Mutations in a minibinder designed against a Burkholderiaceae peptidase A2 domain-containing protein

A methionine on a β-strand, with a short helix alongside, lay at the centre of the binding site on the target, a peptidase A2 domain-containing protein from Burkholderiaceae. All structures and mutation effects described here came from computational predictions, and none was measured.

Target sequence: MTGTLAAMLLTACGKTDEPVAIVPIQDSQTPIFMSVEAGARTYRMVFDTGASYTVIDSRTATRDLRPMSDAALSAWTRFGEPLGKSVSLLEGSATIRYYESPALRYGQWAVASRGIAPAIDLPLLTQWSMDLGARVDGAVGAATLSTLNWVLNRRDRRLEGYRFSSKMFRAESTGMTCVPMLTLPEGTPAISIEIDGHPAVMTIDTGYIGNTSGGLSVGDIATLRYLSALAGEMTIDKPGADRDAKGKPVVVVKTKPVSLASLSMDGLVFQQTGVASARLGLGFLYKFEKIALNFDRHRFCFSALAQTAPDALPTP

Starting binder sequence: MKITIEDLQKLAKQYPNIRLVEKDDYQELIFFKNGKEALKVIIYNPDENSELIHHLIAYFAQSL

Here is the predicted structure of the unmutated complex.
Amino acid sequence: MTGTLAAMLLTACGKTDEPVAIVPIQDSQTPIFMSVEAGARTYRMVFDTGASYTVIDSRTATRDLRPMSDAALSAWTRFGEPLGKSVSLLEGSATIRYYESPALRYGQWAVASRGIAPAIDLPLLTQWSMDLGARVDGAVGAATLSTLNWVLNRRDRRLEGYRFSSKMFRAESTGMTCVPMLTLPEGTPAISIEIDGHPAVMTIDTGYIGNTSGGLSVGDIATLRYLSALAGEMTIDKPGADRDAKGKPVVVVKTKPVSLASLSMDGLVFQQTGVASARLGLGFLYKFEKIALNFDRHRFCFSALAQTAPDALPTP
Amino acid sequence: MKITIEDLQKLAKQYPNIRLVEKDDYQELIFFKNGKEALKVIIYNPDENSELIHHLIAYFAQSL
């Protein structure tokens, strides 16, 4: 106890190199939650690299915030962030409405300035609120998350956000294998993996929850032909299979062998989804002992594979 | 139309690059390309999933 406390005090000396955000993680079936300060309120928000922007749930916004007038929105459009009218979801799209927002903060990290918050009716947040038994108020998206570099550490069970100038981030990511991290047109991060020698670009989606490595796009014929070329195994309608929005059993695909730089894996397991882009979720990210998201230099870095299954994090 | 187990048996006999392996609760439909296993499809309830199964069979039948 004394040695552990002394080590924590030494590493916790407040420096500009220290993490400005520490976010706990649990398992691949649990969203990564942040307690975000919104004025006098605290919002439960999901750490979601798969979302383009930070958004508030419509029910939370209607309860707590004042809607923006058309005149006020026009002023923001000309002098603020670009304003979208809809956002893509796993189940389709949703209309965006805009509200006046207090500054959003997470500890010492300024998540968003006072001003404007997009609000949407997100069925997934509603589902998680019901499953959790507590409200999920929104998502912190890639436009916000990409202002820091992040280290995901399975052993310590946390994400650590670092300023781009942090020497500690560079030290924490030293010795990792890195690949280019692309920025997709919608602002989300992605990597190229090789499946049977063929490149596949996939979104890094911390908001994709589940035991599989991620989700693949809708099963139309063109998508299915692509999956059939890269798949080594498909499972159709196994008892207990997840169901899509139409109540049909979700197809599970195990790919042919995968490589990521010098790392080789037997295959990755995906579920078919309604989203157009392929996604690597928590089930993929938690395969590694440590991940670094270097948004400053556009690199995805990883350590050795973990010894335990992705849906079970090690006990501290 | 719906695909029965008999339909799968007939298709496997018709195409040399398709093999059916029957198990207690499911079927394995194994597709070969150039003599090597290219895809294994584990199917529960083939009659409820006929459209997908037809697309897979058509795709691999064209690859002979």

Positions up to 64 belong to the binder, and those above 200 to the target. The binder's third strand and the following loop paired with the target strand through backbone hydrogen bonds from K40, I42 and Y44 to G232, M234 and I236. Binder residues L39, V41 and L56 surrounded M234, while N45 and N49 hydrogen-bonded to D237. From the binder's second helix, L52, H55 and Y59 met the target helix. Each candidate was made from the best design so far, called the template, and compared with it.

V41W made the modelled interaction much weaker. Valine had touched both M234 and I236, whereas tryptophan reached only M234, and nearby L39 lost contact with E233. The indole was probably too bulky for a space that suited a small branched side chain. V41 was kept.

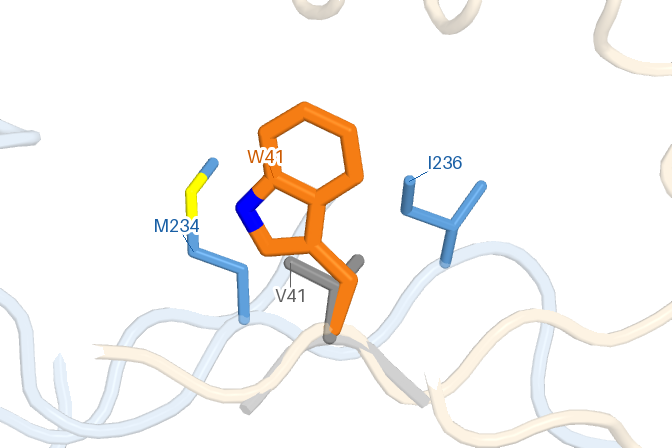
V41W beside target M234 and I236, with the old side chain in gray, the new one in orange and target residues in blue. Only one of the repeated predictions is pictured each time, with dashes for its possible hydrogen bonds; the text goes by what most predictions agree on, which may be fewer bonds.

A38N ranked higher and became the template. The alanine, on the third strand, had only grazed A231, G232 and K256. Asparagine formed a hydrogen bond to K256, suggesting that its short amide gave the target lysine a polar partner that a methyl group could not provide.

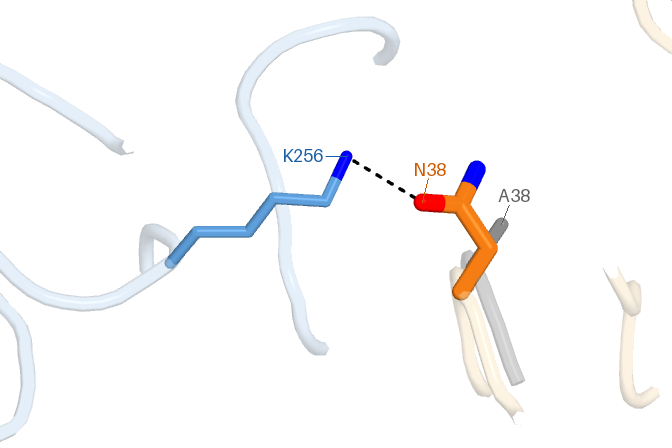
A38N with target K256.

With L39M+D47A+Y59V, predicted affinity rose, and all three mutations were carried forward. M39 covered the same stretch as leucine, A231 to M234, and position 47 stayed off the interface. Y59 had leaned on R225, but V59 also reached I221 and L224, and binder L56 and F60 gained contact with L224. The smaller side chain may have let the helices settle together, although its effect was not isolated.

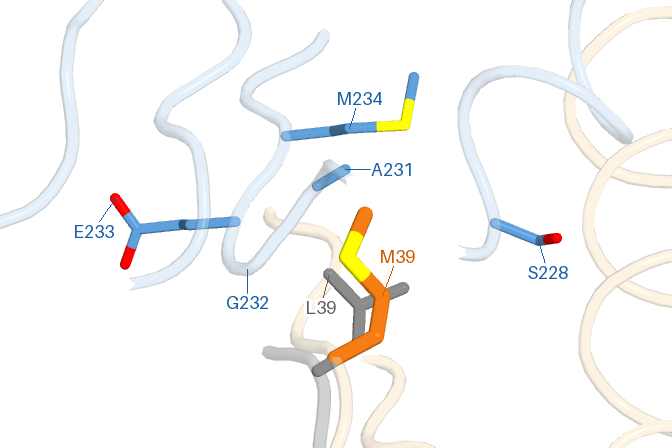
L39M with target S228 and A231 to M234.

N45R+L56F+V59D sent computed binding sharply down and was discarded. R45 traded a hydrogen bond with D237 for a salt bridge but sat near the like-charged R243. F56 retained leucine's partners, L224 and M234. D59 formed a salt bridge with R225 while giving up I221 and L224, and the bond from N38 to K256 also disappeared. The new ion pairs apparently could not offset the repulsion and lost contacts.

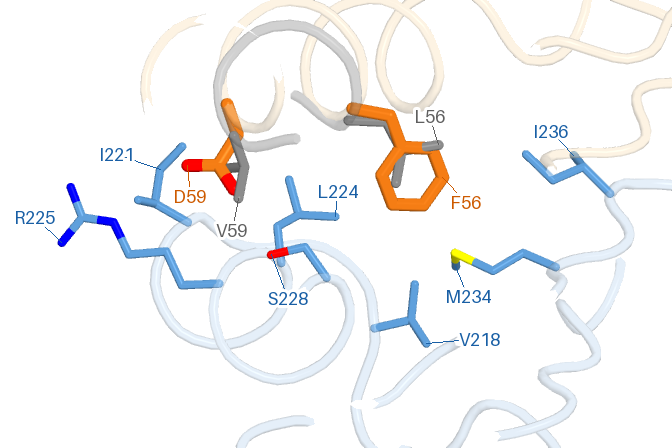
L56F+V59D near target I221, L224, R225 and M234.

H55Q left the ranking about the same and was not adopted. Glutamine lay against I221 as histidine had, but lacked its hydrogen bond to the G219 backbone, and F60 slipped off L224. Neither lost contact seemed essential.

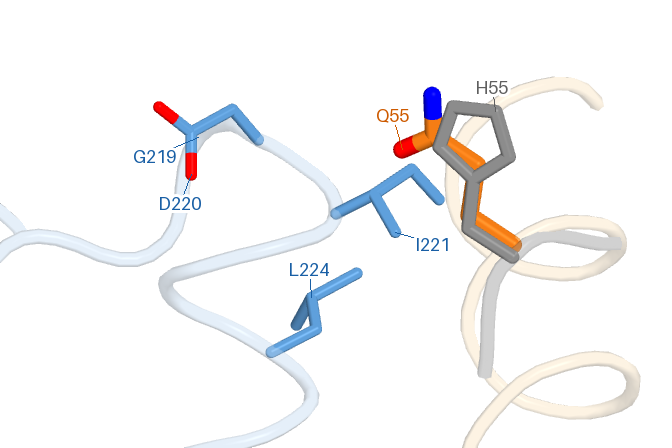
H55Q among target G219, D220, I221 and L224.

Predicted affinity was essentially unchanged by Y44W, so the template kept tyrosine. Both aromatic rings lay along the target loop from D237 to P239, and the backbone bond to I236 persisted. The larger ring found no additional partner, while I42 lost its contact with T235.

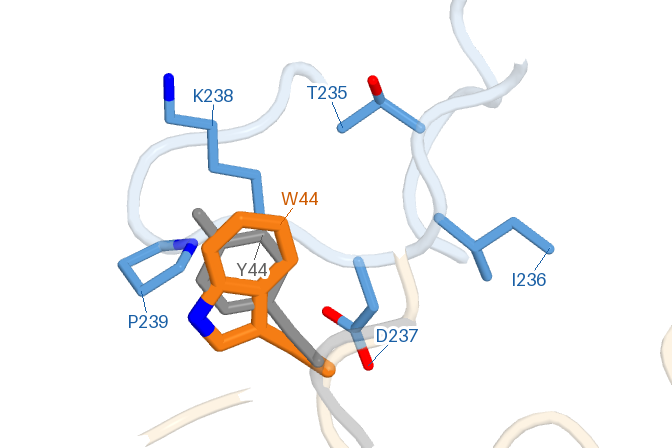
Y44W alongside target T235 to P239.

K40Q+I42V+L52Q was far less likely to bind, by the model, and was rejected. This candidate could not be placed reliably on the target, so its contacts were unknown. In the template, K40 and I42 had paired with the target strand, and L52 had sat against L224 and I236. A polar amide between those hydrophobic residues was a plausible liability, but the three mutations could not be separated.

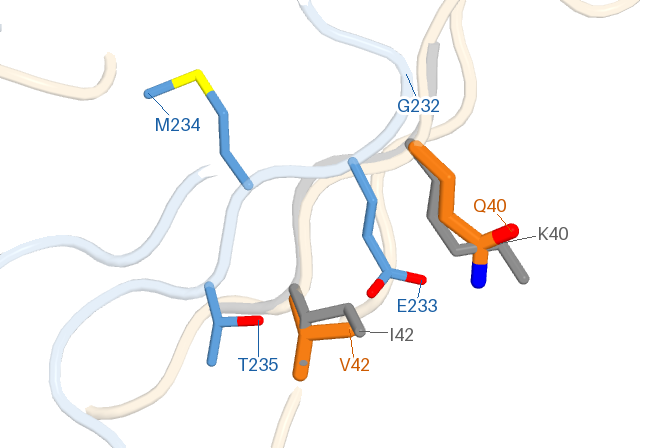
K40Q+I42V laid onto the template's pose, beside target G232 to T235.

I42V+E48Q+L56F ranked lower, leaving the template in place. V42 preserved isoleucine's backbone bonds and its contacts with E233 and T235. Position 48 lost a marginal contact with D237, and F56 added V218 and I236 to the partners of leucine. These contacts did not readily explain the decline, though they showed that touching more of the target need not help.

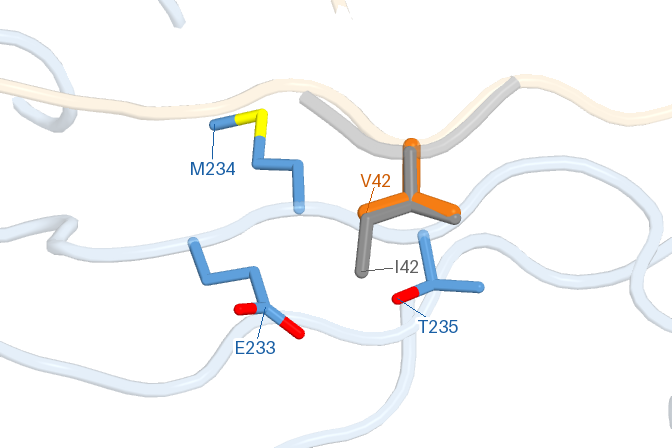
I42V with target E233, M234 and T235.

Q9R+F31H+H55D strengthened the modelled interaction and gave a new template. Positions 9 and 31, on the first helix and second strand, had no lasting target contact before or after. D55 stayed against I221 without the bond to G219. Elsewhere, N38 gained a hydrogen bond to the S228 backbone and Q62 gained one to R225, while M39 left G232 and F60 left L224 and S228. The benefit may have come from this rearrangement, but could not be assigned to one mutation.

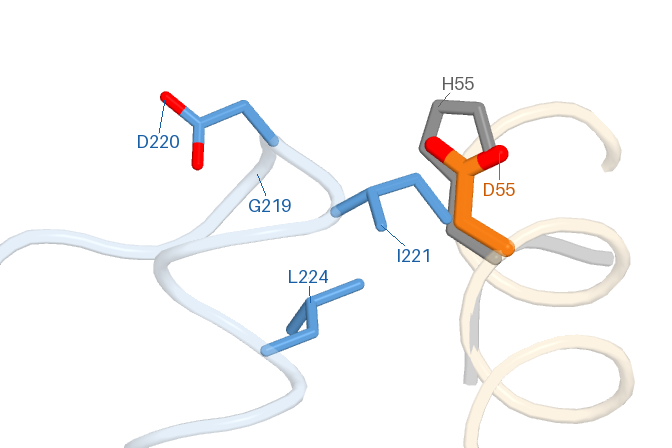
H55D near target G219, D220, I221 and L224.

Computed binding held level with P16S+M39L+Q62A, which was not carried forward. Loop position 16 remained away from the target. L39 kept methionine's partners and added G232 and E233, while A62 gave up the hydrogen bond to R225. Either these changes offset each other or neither mattered much.

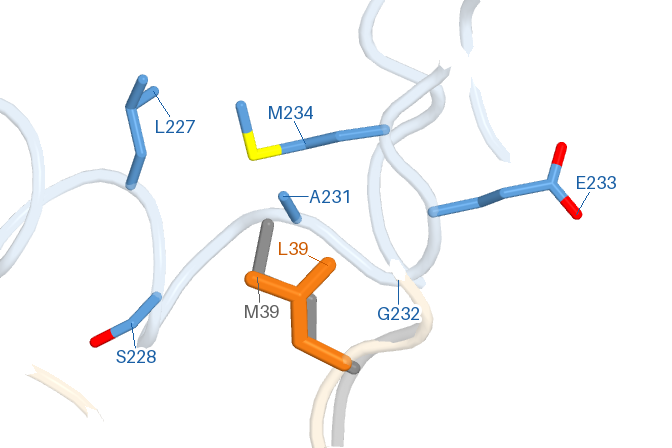
M39L with target L227, S228 and A231 to M234.

M39L+I42A+A58L ranked far lower and was dropped. No dependable arrangement of the complex emerged. In the template, M39 had touched S228, A231 and M234, I42 had covered E233 and T235, and A58 had only brushed I221. Because leucine had been tolerated at 39, suspicion fell on the other mutations. Alanine at 42 would remove side-chain contact and favor a strand less than isoleucine, though crowding by L58 was also possible.

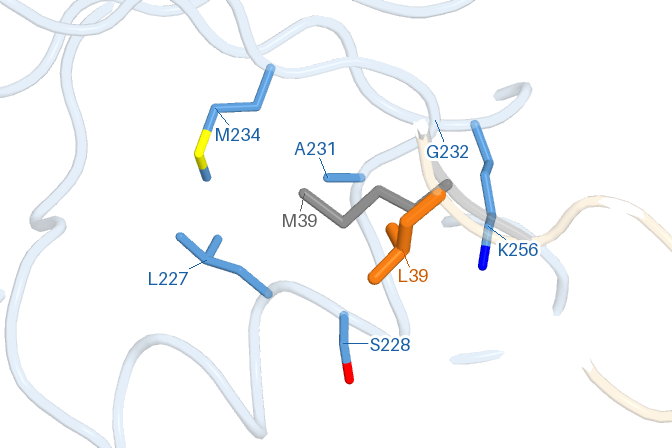
M39L laid onto the template's pose, near target S228, A231, G232 and M234.

For N38Q+D55E+L56K, predicted affinity was much lower, and the template stood. The binder shifted on the target. The longer Q38 lost the hydrogen bonds to S228 and K256, and E55 left I221 and merely skimmed L224. K56 still touched M234, reached V251 and hydrogen-bonded to Q272, but both it and L52 lost L224, and V59 lost I221. A charge introduced into this hydrophobic patch may have helped to displace the binder helix.

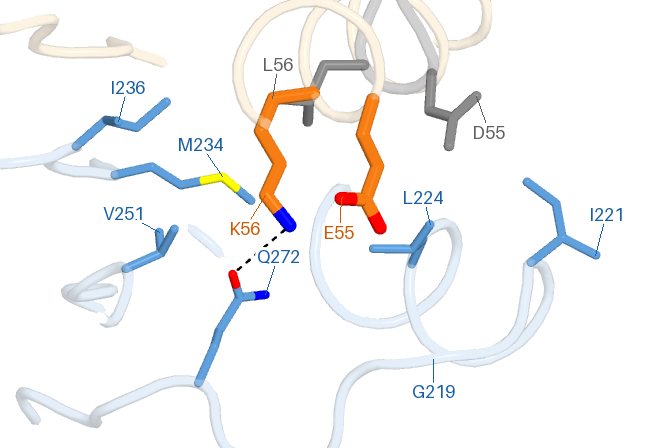
D55E+L56K among target I221, L224, M234, V251 and Q272.

N38F+K40E+Y44V made binding much less likely in the model and was set aside. The prediction settled on no trustworthy placement, so only the old contacts offered clues. Phenylalanine could not reproduce the side-chain hydrogen bonding of N38, and valine would cover less of D237 to P239 than the ring of Y44. K40E reversed a charge on the pairing strand. Any of these could have contributed.

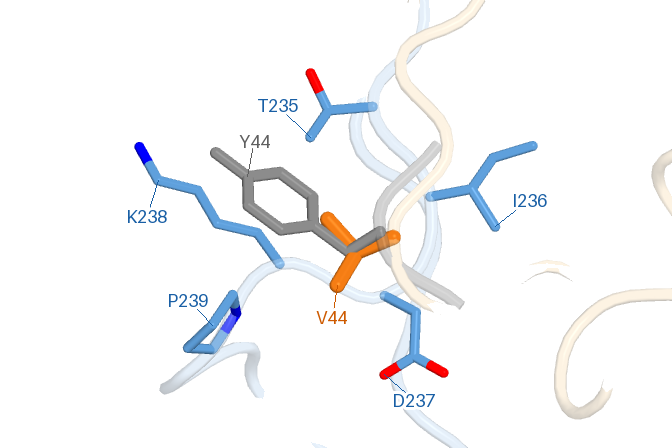
Y44V laid onto the template's pose, beside target T235 to P239.

N38V+L52R+D55E greatly weakened the modelled interaction and was not retained. V38 made no hydrogen bonds to S228 or K256. R52 exchanged leucine's close fit against L224 and I236 for glancing contacts, and E55 only grazed the target helix. The result was consistent with a need for hydrophobicity at 52, although all three positions lost contact together.

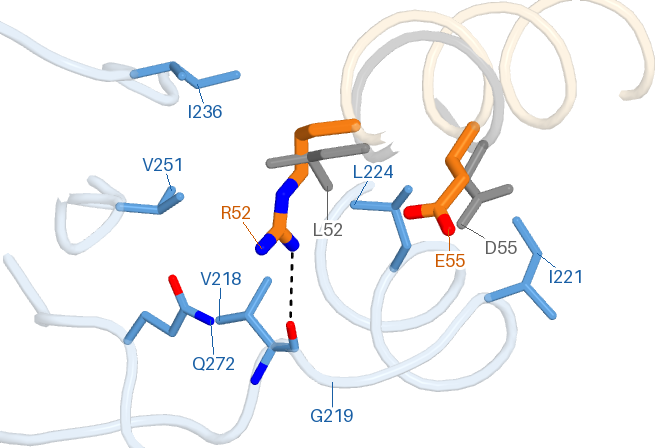
L52R+D55E among target V218, I221, L224, I236, V251 and Q272.

The best design overall carried Q9R+F31H+A38N+L39M+D47A+H55D+Y59V. It ranked far higher than the starting binder, and its interface was predicted with confidence.

Final binder sequence: MKITIEDLRKLAKQYPNIRLVEKDDYQELIHFKNGKENMKVIIYNPAENSELIHDLIAVFAQSL

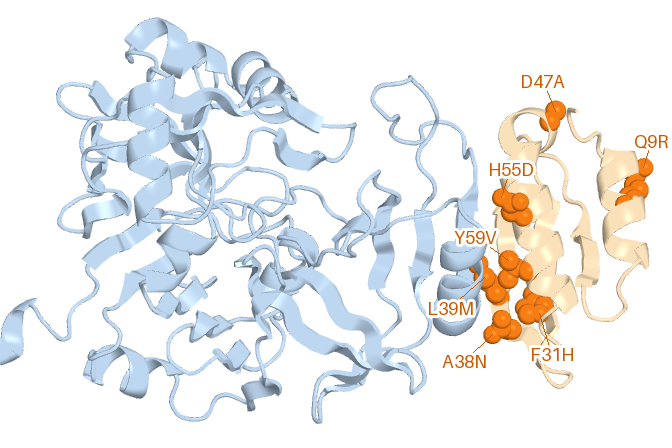
The final complex, with the target in pale blue, the binder in pale orange and side chains that differ from the start as orange spheres.

Overall, the predictions favored a binder that paired with target G232, M234 and I236 through the backbone at positions 40, 42 and 44. Along this segment they favored asparagine at 38 for K256, methionine or leucine at 39, a compact valine at 41, isoleucine at 42 and an aromatic ring at 44, with N45 and N49 bonding to D237. On the helix, the preferred designs placed aliphatic side chains at 52, 56 and 59 against the patch formed by I221, L224, M234 and I236, while position 55 accepted histidine, glutamine or aspartate. The clearest thing to avoid was tryptophan's bulk at 41. On the evidence of combined mutations only, the predictions also disfavored polar or charged residues at 52, 56 or 59, phenylalanine at 56, smaller side chains at 42 or 44, and replacement of N38.